Student: Which surface does the binder cover on this carboxypeptidase regulatory-like domain-containing protein from a Planctomycetota bacterium?

The target is: MGLTRRLLWRSTPVLLLLTAVGCGAGTSEDLASVAGRVTCGMKPLAGAVVEFQPLERGGSPSSGTTDENGDYELMYSFDAPGAMVGDHVVRIRTARTDFDDQGNEIQLEERVPAEFNARSTLRRTVEPGDNRFDFDLPLPVD

The starting 93-residue minibinder is: DEAREDEVIRFIAELLPRTGDPAYRRAVLRGRFDDPRVSARFKRDAFRAAKADRRIRYGIDQFARNPEYFRRVARRHPERIARELERLEAALQ

A model of the two together, with the target as the first chain:
Amino acid sequence: MGLTRRLLWRSTPVLLLLTAVGCGAGTSEDLASVAGRVTCGMKPLAGAVVEFQPLERGGSPSSGTTDENGDYELMYSFDAPGAMVGDHVVRIRTARTDFDDQGNEIQLEERVPAEFNARSTLRRTVEPGDNRFDFDLPLPVD
Amino acid sequence: DEAREDEVIRFIAELLPRTGDPAYRRAVLRGRFDDPRVSARFKRDAFRAAKADRRIRYGIDQFARNPEYFRRVARRHPERIARELERLEAALQ
């Protein structure tokens, strides 16, 4: 059984390839920076995935996950921050697979009403330059 | 599409050194991205790194949304993943 031990054992602990800060305007699409904050009842909603899906047919979505302060920044791809310029449907959800401190998979429940995800009518227009979109959801969140 | 597969290949190759588990690297390079023999500690260390790195967090979130796509890419392209890993390791020298 051929294990490619030489490739695996010759590896050094990896330094992140992304040591250089990338500009969101430089990939291949008309991309613009998108950031913002999600709150629920004026309190931060942490761990929510914000997705911007272009209305343009064939356009790729961008997404970001809110931090402890409810702040998010969108990524279009692994190497490109931002979102396509143009009109988007916005979806916000908390349901996702995550992991505990021991590495076990946990399933996070959806806490956001379907009007903000599966049946979303939220629309935002991403313009060239820096965009900020904040969302305050009606759900109480502890 | 082809650009999406290229990004997934690069992501998988970038994740491998961060795991620190040779058995996980072997499984991925043989197209078994989610081999059940990968230890819980190994997975924990990979996803802890993602908390501090938005690019890796994005990649893990994309994996969680469509794990079968990532597994299919890894099964189809083990040699491309290996070449990308070699490129990454060479760039660190």

Tutor: It covers strands and loops bearing two aromatic target residues, F78 and F99, amid acidic side chains. All structures and outcomes here are computed predictions, plausible but untested by experiment.

Student: Taking the best design so far as the baseline, is the binder mutation E7R likely to harm binding?

Tutor: No, it is predicted to be neutral, so the baseline stays. In helix 1, E7 only grazes target S77 and F78, and R7 finds no steady partner. The pose shifts, and binder R55 loses its hydrogen bond to the F78 backbone.

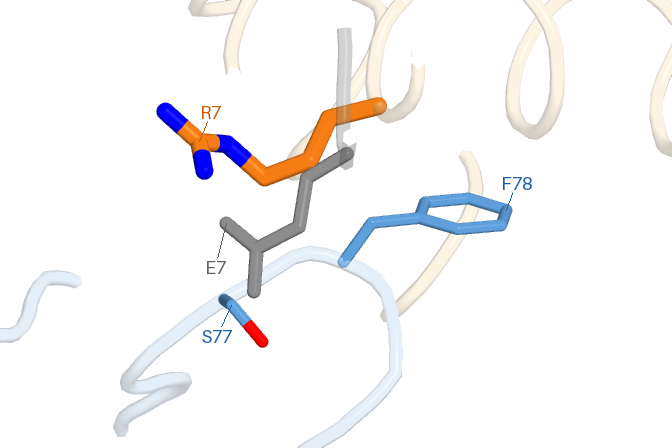
E7R near target S77 and F78, with the old side chain gray, the new one orange and target residues blue. Here and below, any dashes link polar atoms that lie close in one sampled model; a bond that most other predictions lack is treated as absent in the text.

Student: Give a verdict on I60L: tighter, looser or the same?

Tutor: Far tighter in the prediction, making this the baseline. In helix 4, I60 has no steady contact, whereas L60 rests against target F99. Moving the branch outward probably helps it fit the ring. The pose shifts, adding contacts from binder E7, R10 and F47 to target S77, F78 and D100, respectively.

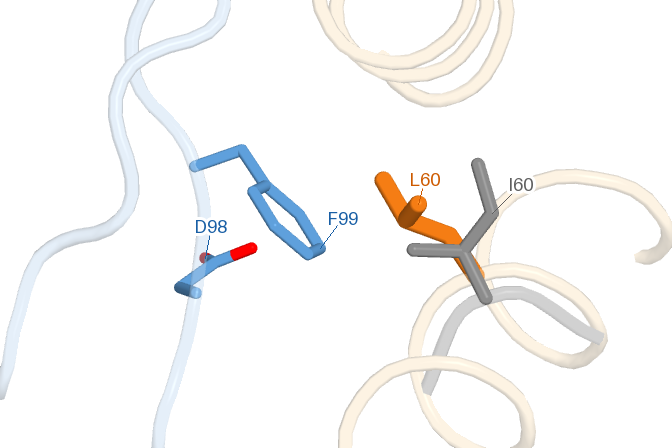
I60L beside target D98 and F99.

Student: Do R44Y, R48W and R54F leave binding intact?

Tutor: No, they severely impair predicted binding. In the baseline, R44 meets target D101 and Q102, R48 brushes D101, and R54 forms a salt bridge with target E73. The variant cannot be placed reliably. Losing three positive charges facing an acidic surface is a plausible cause.

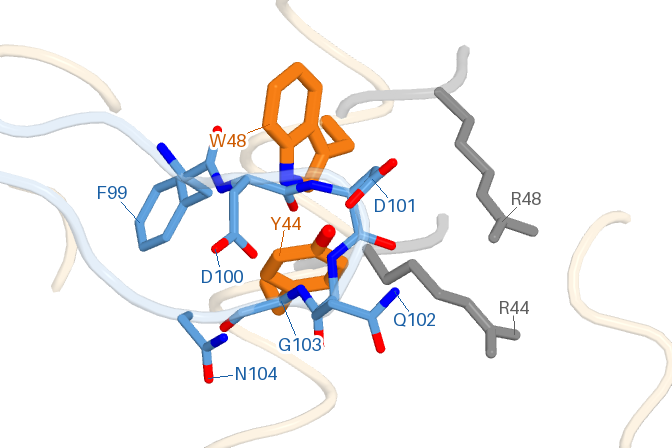
R44Y and R48W, overlaid on the baseline pose, near target F99 through N104.

Student: How do D6R, E7A and K43A change binding?

Tutor: They boost modelled binding, and all three carry forward. Position 6 has no steady contact either way. A7 gives up a hydrogen bond to the target F78 backbone, while A43, in helix 3, keeps target F99 but loses G103. These contacts don't explain the gain.

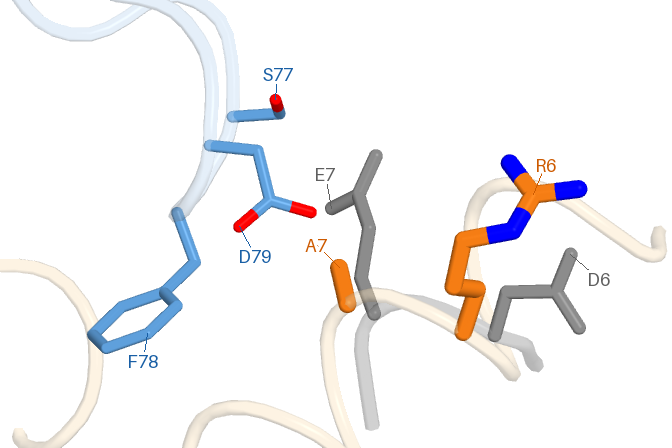
E7A and D6R with target S77, F78 and D79.

Student: Do R57K, L60F and F63Y weaken binding?

Tutor: Yes, the predicted loss is large, and no dependable pose emerges. In the baseline's helix 4, R57 pairs with target D98, while L60 and F63 lie against F99. A shorter cation or crowding around that ring could be responsible, but no mutation is isolated.

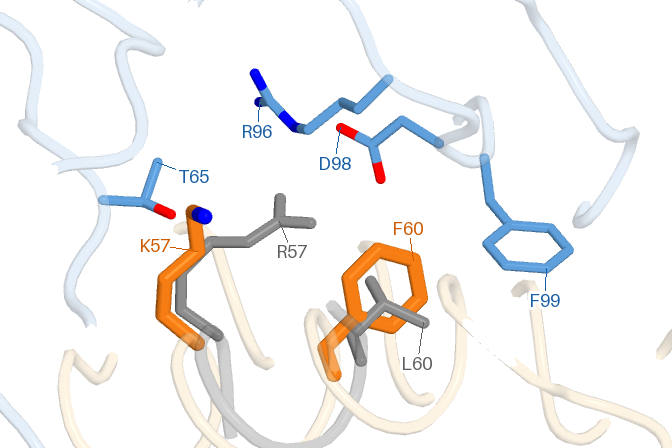
R57K and L60F, overlaid on the baseline pose, with target T65, R96, D98 and F99.

Student: Are F11W, A43F and A64V likely to be harmful?

Tutor: Yes, they are expected to be very harmful. W11 still touches target F78, and F43 touches F99, but position 64 trades target T97 and F99 for R96. The pose shifts, and binder E14 loses F78. The added bulk may push the binder out of register.

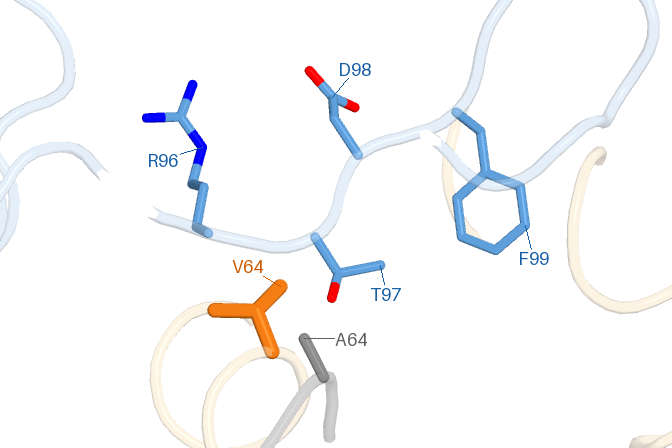
A64V near target R96, T97, D98 and F99.

Student: What is the verdict on E14H, F33L and F47A?

Tutor: Tighter, as computed, and this becomes the baseline. H14 keeps contact with target F78, and loop position 33 still has no steady partner. A47 retains target F99 while releasing D100 and D101, possibly making room for binder K51's new salt bridge to D101. Binder R55 also bonds to target D79 and the F78 backbone.

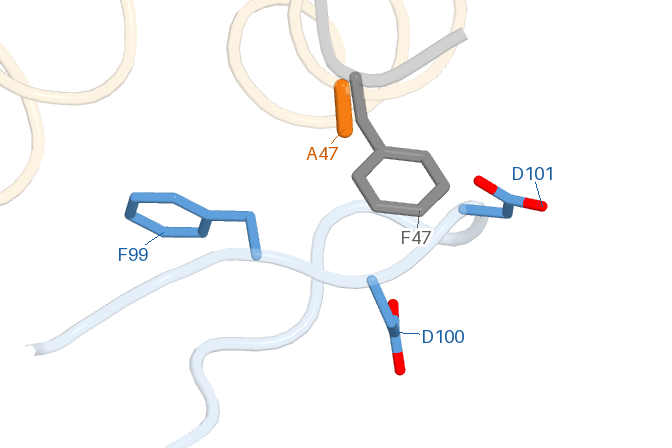
F47A beside target F99, D100 and D101.

Student: Does binding stay intact with A7Y, R55I and A64H?

Tutor: No, predicted binding suffers badly, and the pose becomes uncertain. In the baseline, A7 skims target F78 and D79, R55 bonds to both, and A64 sits against target T97 and F99. Isoleucine cannot replace arginine's polar bonds, though the two larger side chains may also contribute.

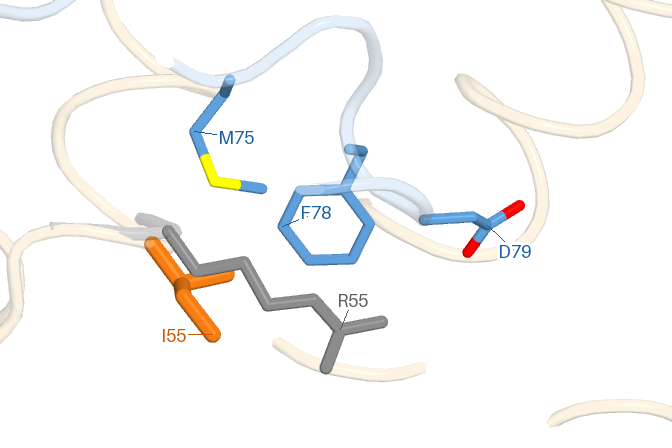
R55I, overlaid on the baseline pose, with target M75, F78 and D79.

Student: Briefly, what does A7E do?

Tutor: It leaves modelled binding about as is, so A7 stays. Glutamate again meets target S77 and F78 and hydrogen bonds to the latter's backbone. That extra bond apparently buys little, perhaps because glutamate must shed water to form it.

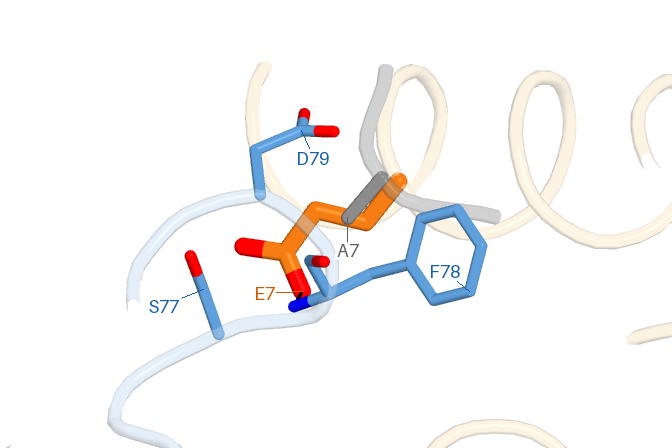
A7E beside target S77, F78 and D79.

Student: Do R48W, R55E and F63Y weaken binding?

Tutor: Yes, they are predicted to. W48 touches target D101 without R48's backbone hydrogen bond. E55 meets target M75 and F78 but loses both polar bonds, putting an acid where target D79 had a positive partner. Y63 stays on target F99, though binder A47 loses it. The missing polar bonds probably contribute.

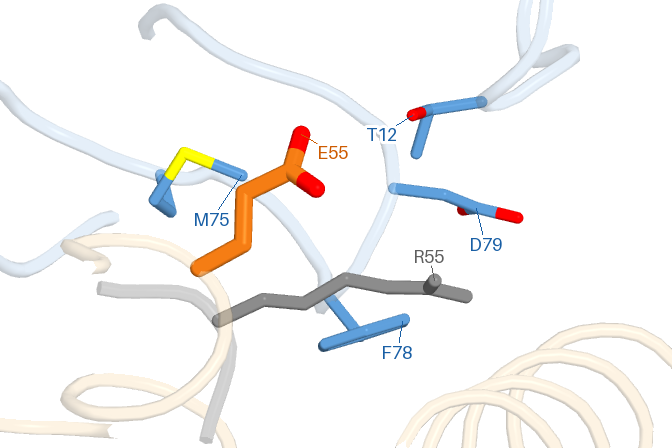
R55E with target M75, F78 and D79.

Student: Is F63A likely to hurt?

Tutor: Yes, it is predicted to hurt greatly. F63 lies against target F99, while alanine makes no steady contact. The pose shifts, binder L60 loses F99 too, and R55 loses its bonds to target F78 and D79. This ring seems to brace the wider interface.

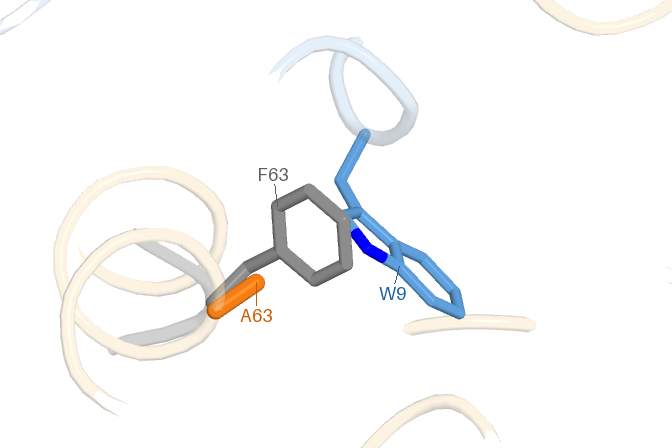
F63A, with the old binder overlaid on the new pose and target W9 drawn.

Student: Tighter, looser or the same with R10N, F11L and L60Y?

Tutor: Far looser, by prediction. N10 loses the salt bridge to target D79, and L11 scarcely reaches F78. Y60 adds hydrogen bonds to target D98 and the F99 backbone, but binder R48 and K51 lose their bonds to target D101. The new bonds apparently cannot offset the losses.

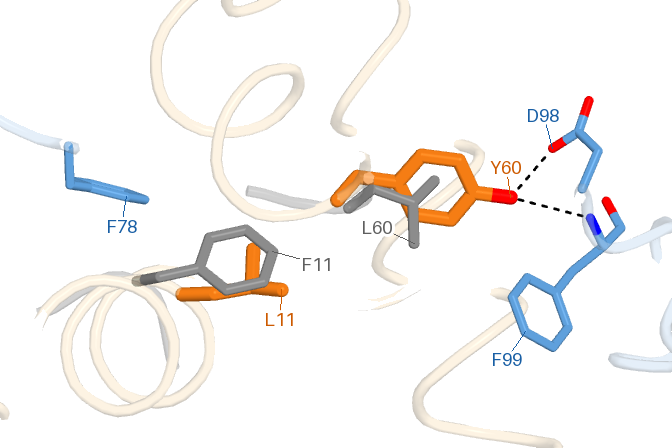
L60Y and F11L with target F78, D98 and F99.

Student: Does A47M leave binding intact?

Tutor: No, it impairs computed binding. Methionine keeps target F99 and adds D100, yet binder R48 and K51 lose their bonds to target D101, and R55 its hydrogen bond to target F78. Bulk here seems to cost more than it adds.

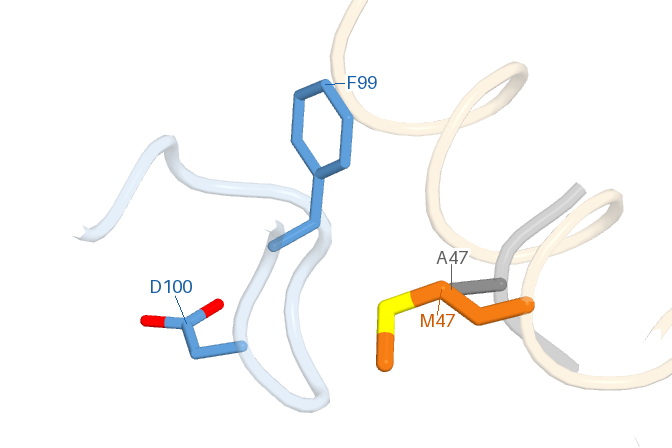
A47M beside target F99 and D100.

Student: How do V8I, D34G and A47F affect binding?

Tutor: They erode predicted binding. Positions 8 and 34 have no steady target contact before or after. F47 extends from target F99 to D100 and D101, and binder K51 loses its salt bridge. That echoes A47M, although the other mutations may matter.

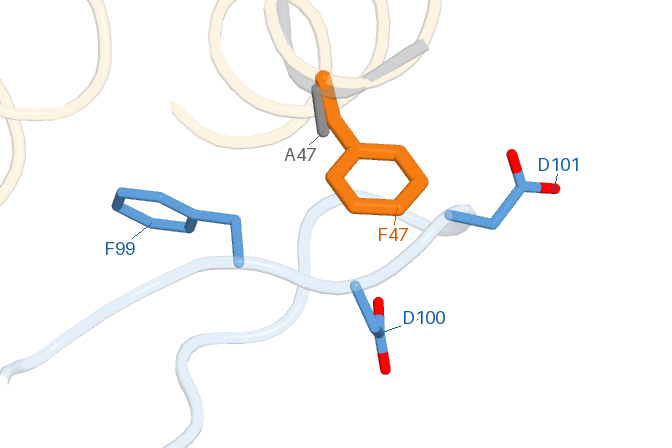
A47F beside target F99, D100 and D101.

Student: Does R55V weaken binding?

Tutor: Yes, sharply, in the model. Valine touches target M75 and F78 but loses the D79 salt bridge and the hydrogen bond to the F78 backbone. As a lone mutation, it suggests that hydrophobic contact cannot replace arginine's charged tip.

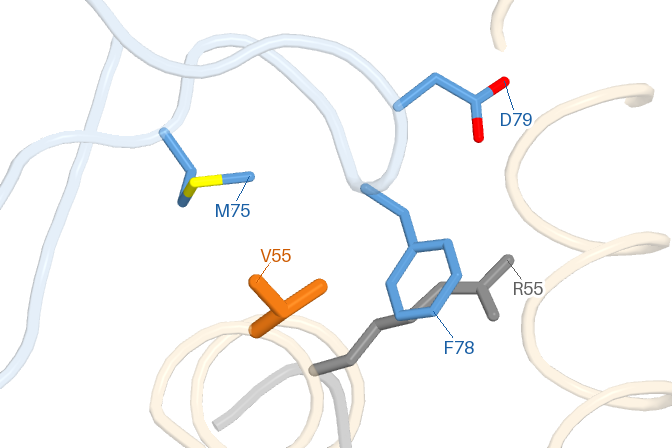
R55V with target M75, F78 and D79.

Student: Is F11L likely to be harmful?

Tutor: Yes, the expected harm is large. Leucine still meets target F78, but binder Y58 loses its hydrogen bond to the target Y76 backbone. A flat phenyl ring may seat this loop better than a branched side chain.

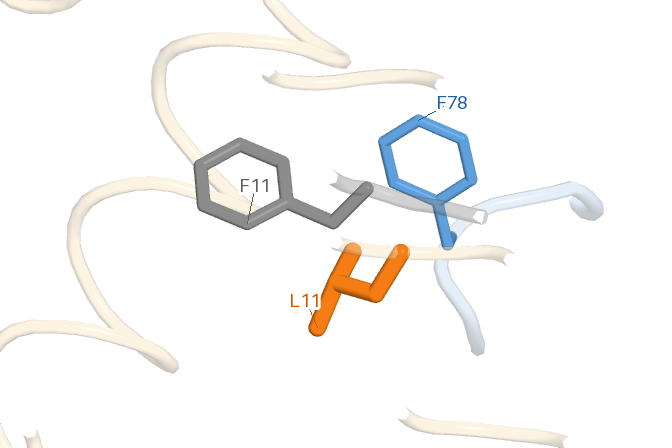
F11L beside target F78, with the old binder overlaid on the new pose.

Student: Which design is best overall?

Tutor: The one carrying D6R, E7A, E14H, F33L, K43A, F47A and I60L, predicted to bind far better than the start, with a confidently modelled interface.

Its sequence is: DEARERAVIRFIAHLLPRTGDPAYRRAVLRGRLDDPRVSARFARDAARAAKADRRIRYGLDQFARNPEYFRRVARRHPERIARELERLEAALQ

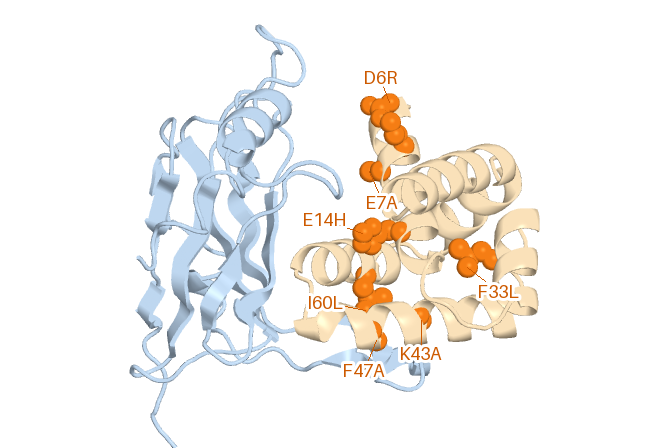
The final complex, with the target pale blue, the binder pale orange and mutated side chains as orange spheres.

Student: What does this target want from a binder?

Tutor: The predictions favor fitted hydrophobic contacts around two rings: binder F11, I56 and Y58 at target F78, and binder L60 and F63 at target F99. Alanine suits position 47, and possibly 43 and 64. Around these, they favor positive partners for the target's acids, notably binder R55 for D79, alongside K51 for D101, R54 for D67 and R57 for D98. They argue against shrinking binder F11 or F63, replacing R55 or enlarging A47, while position 7 appears more forgiving.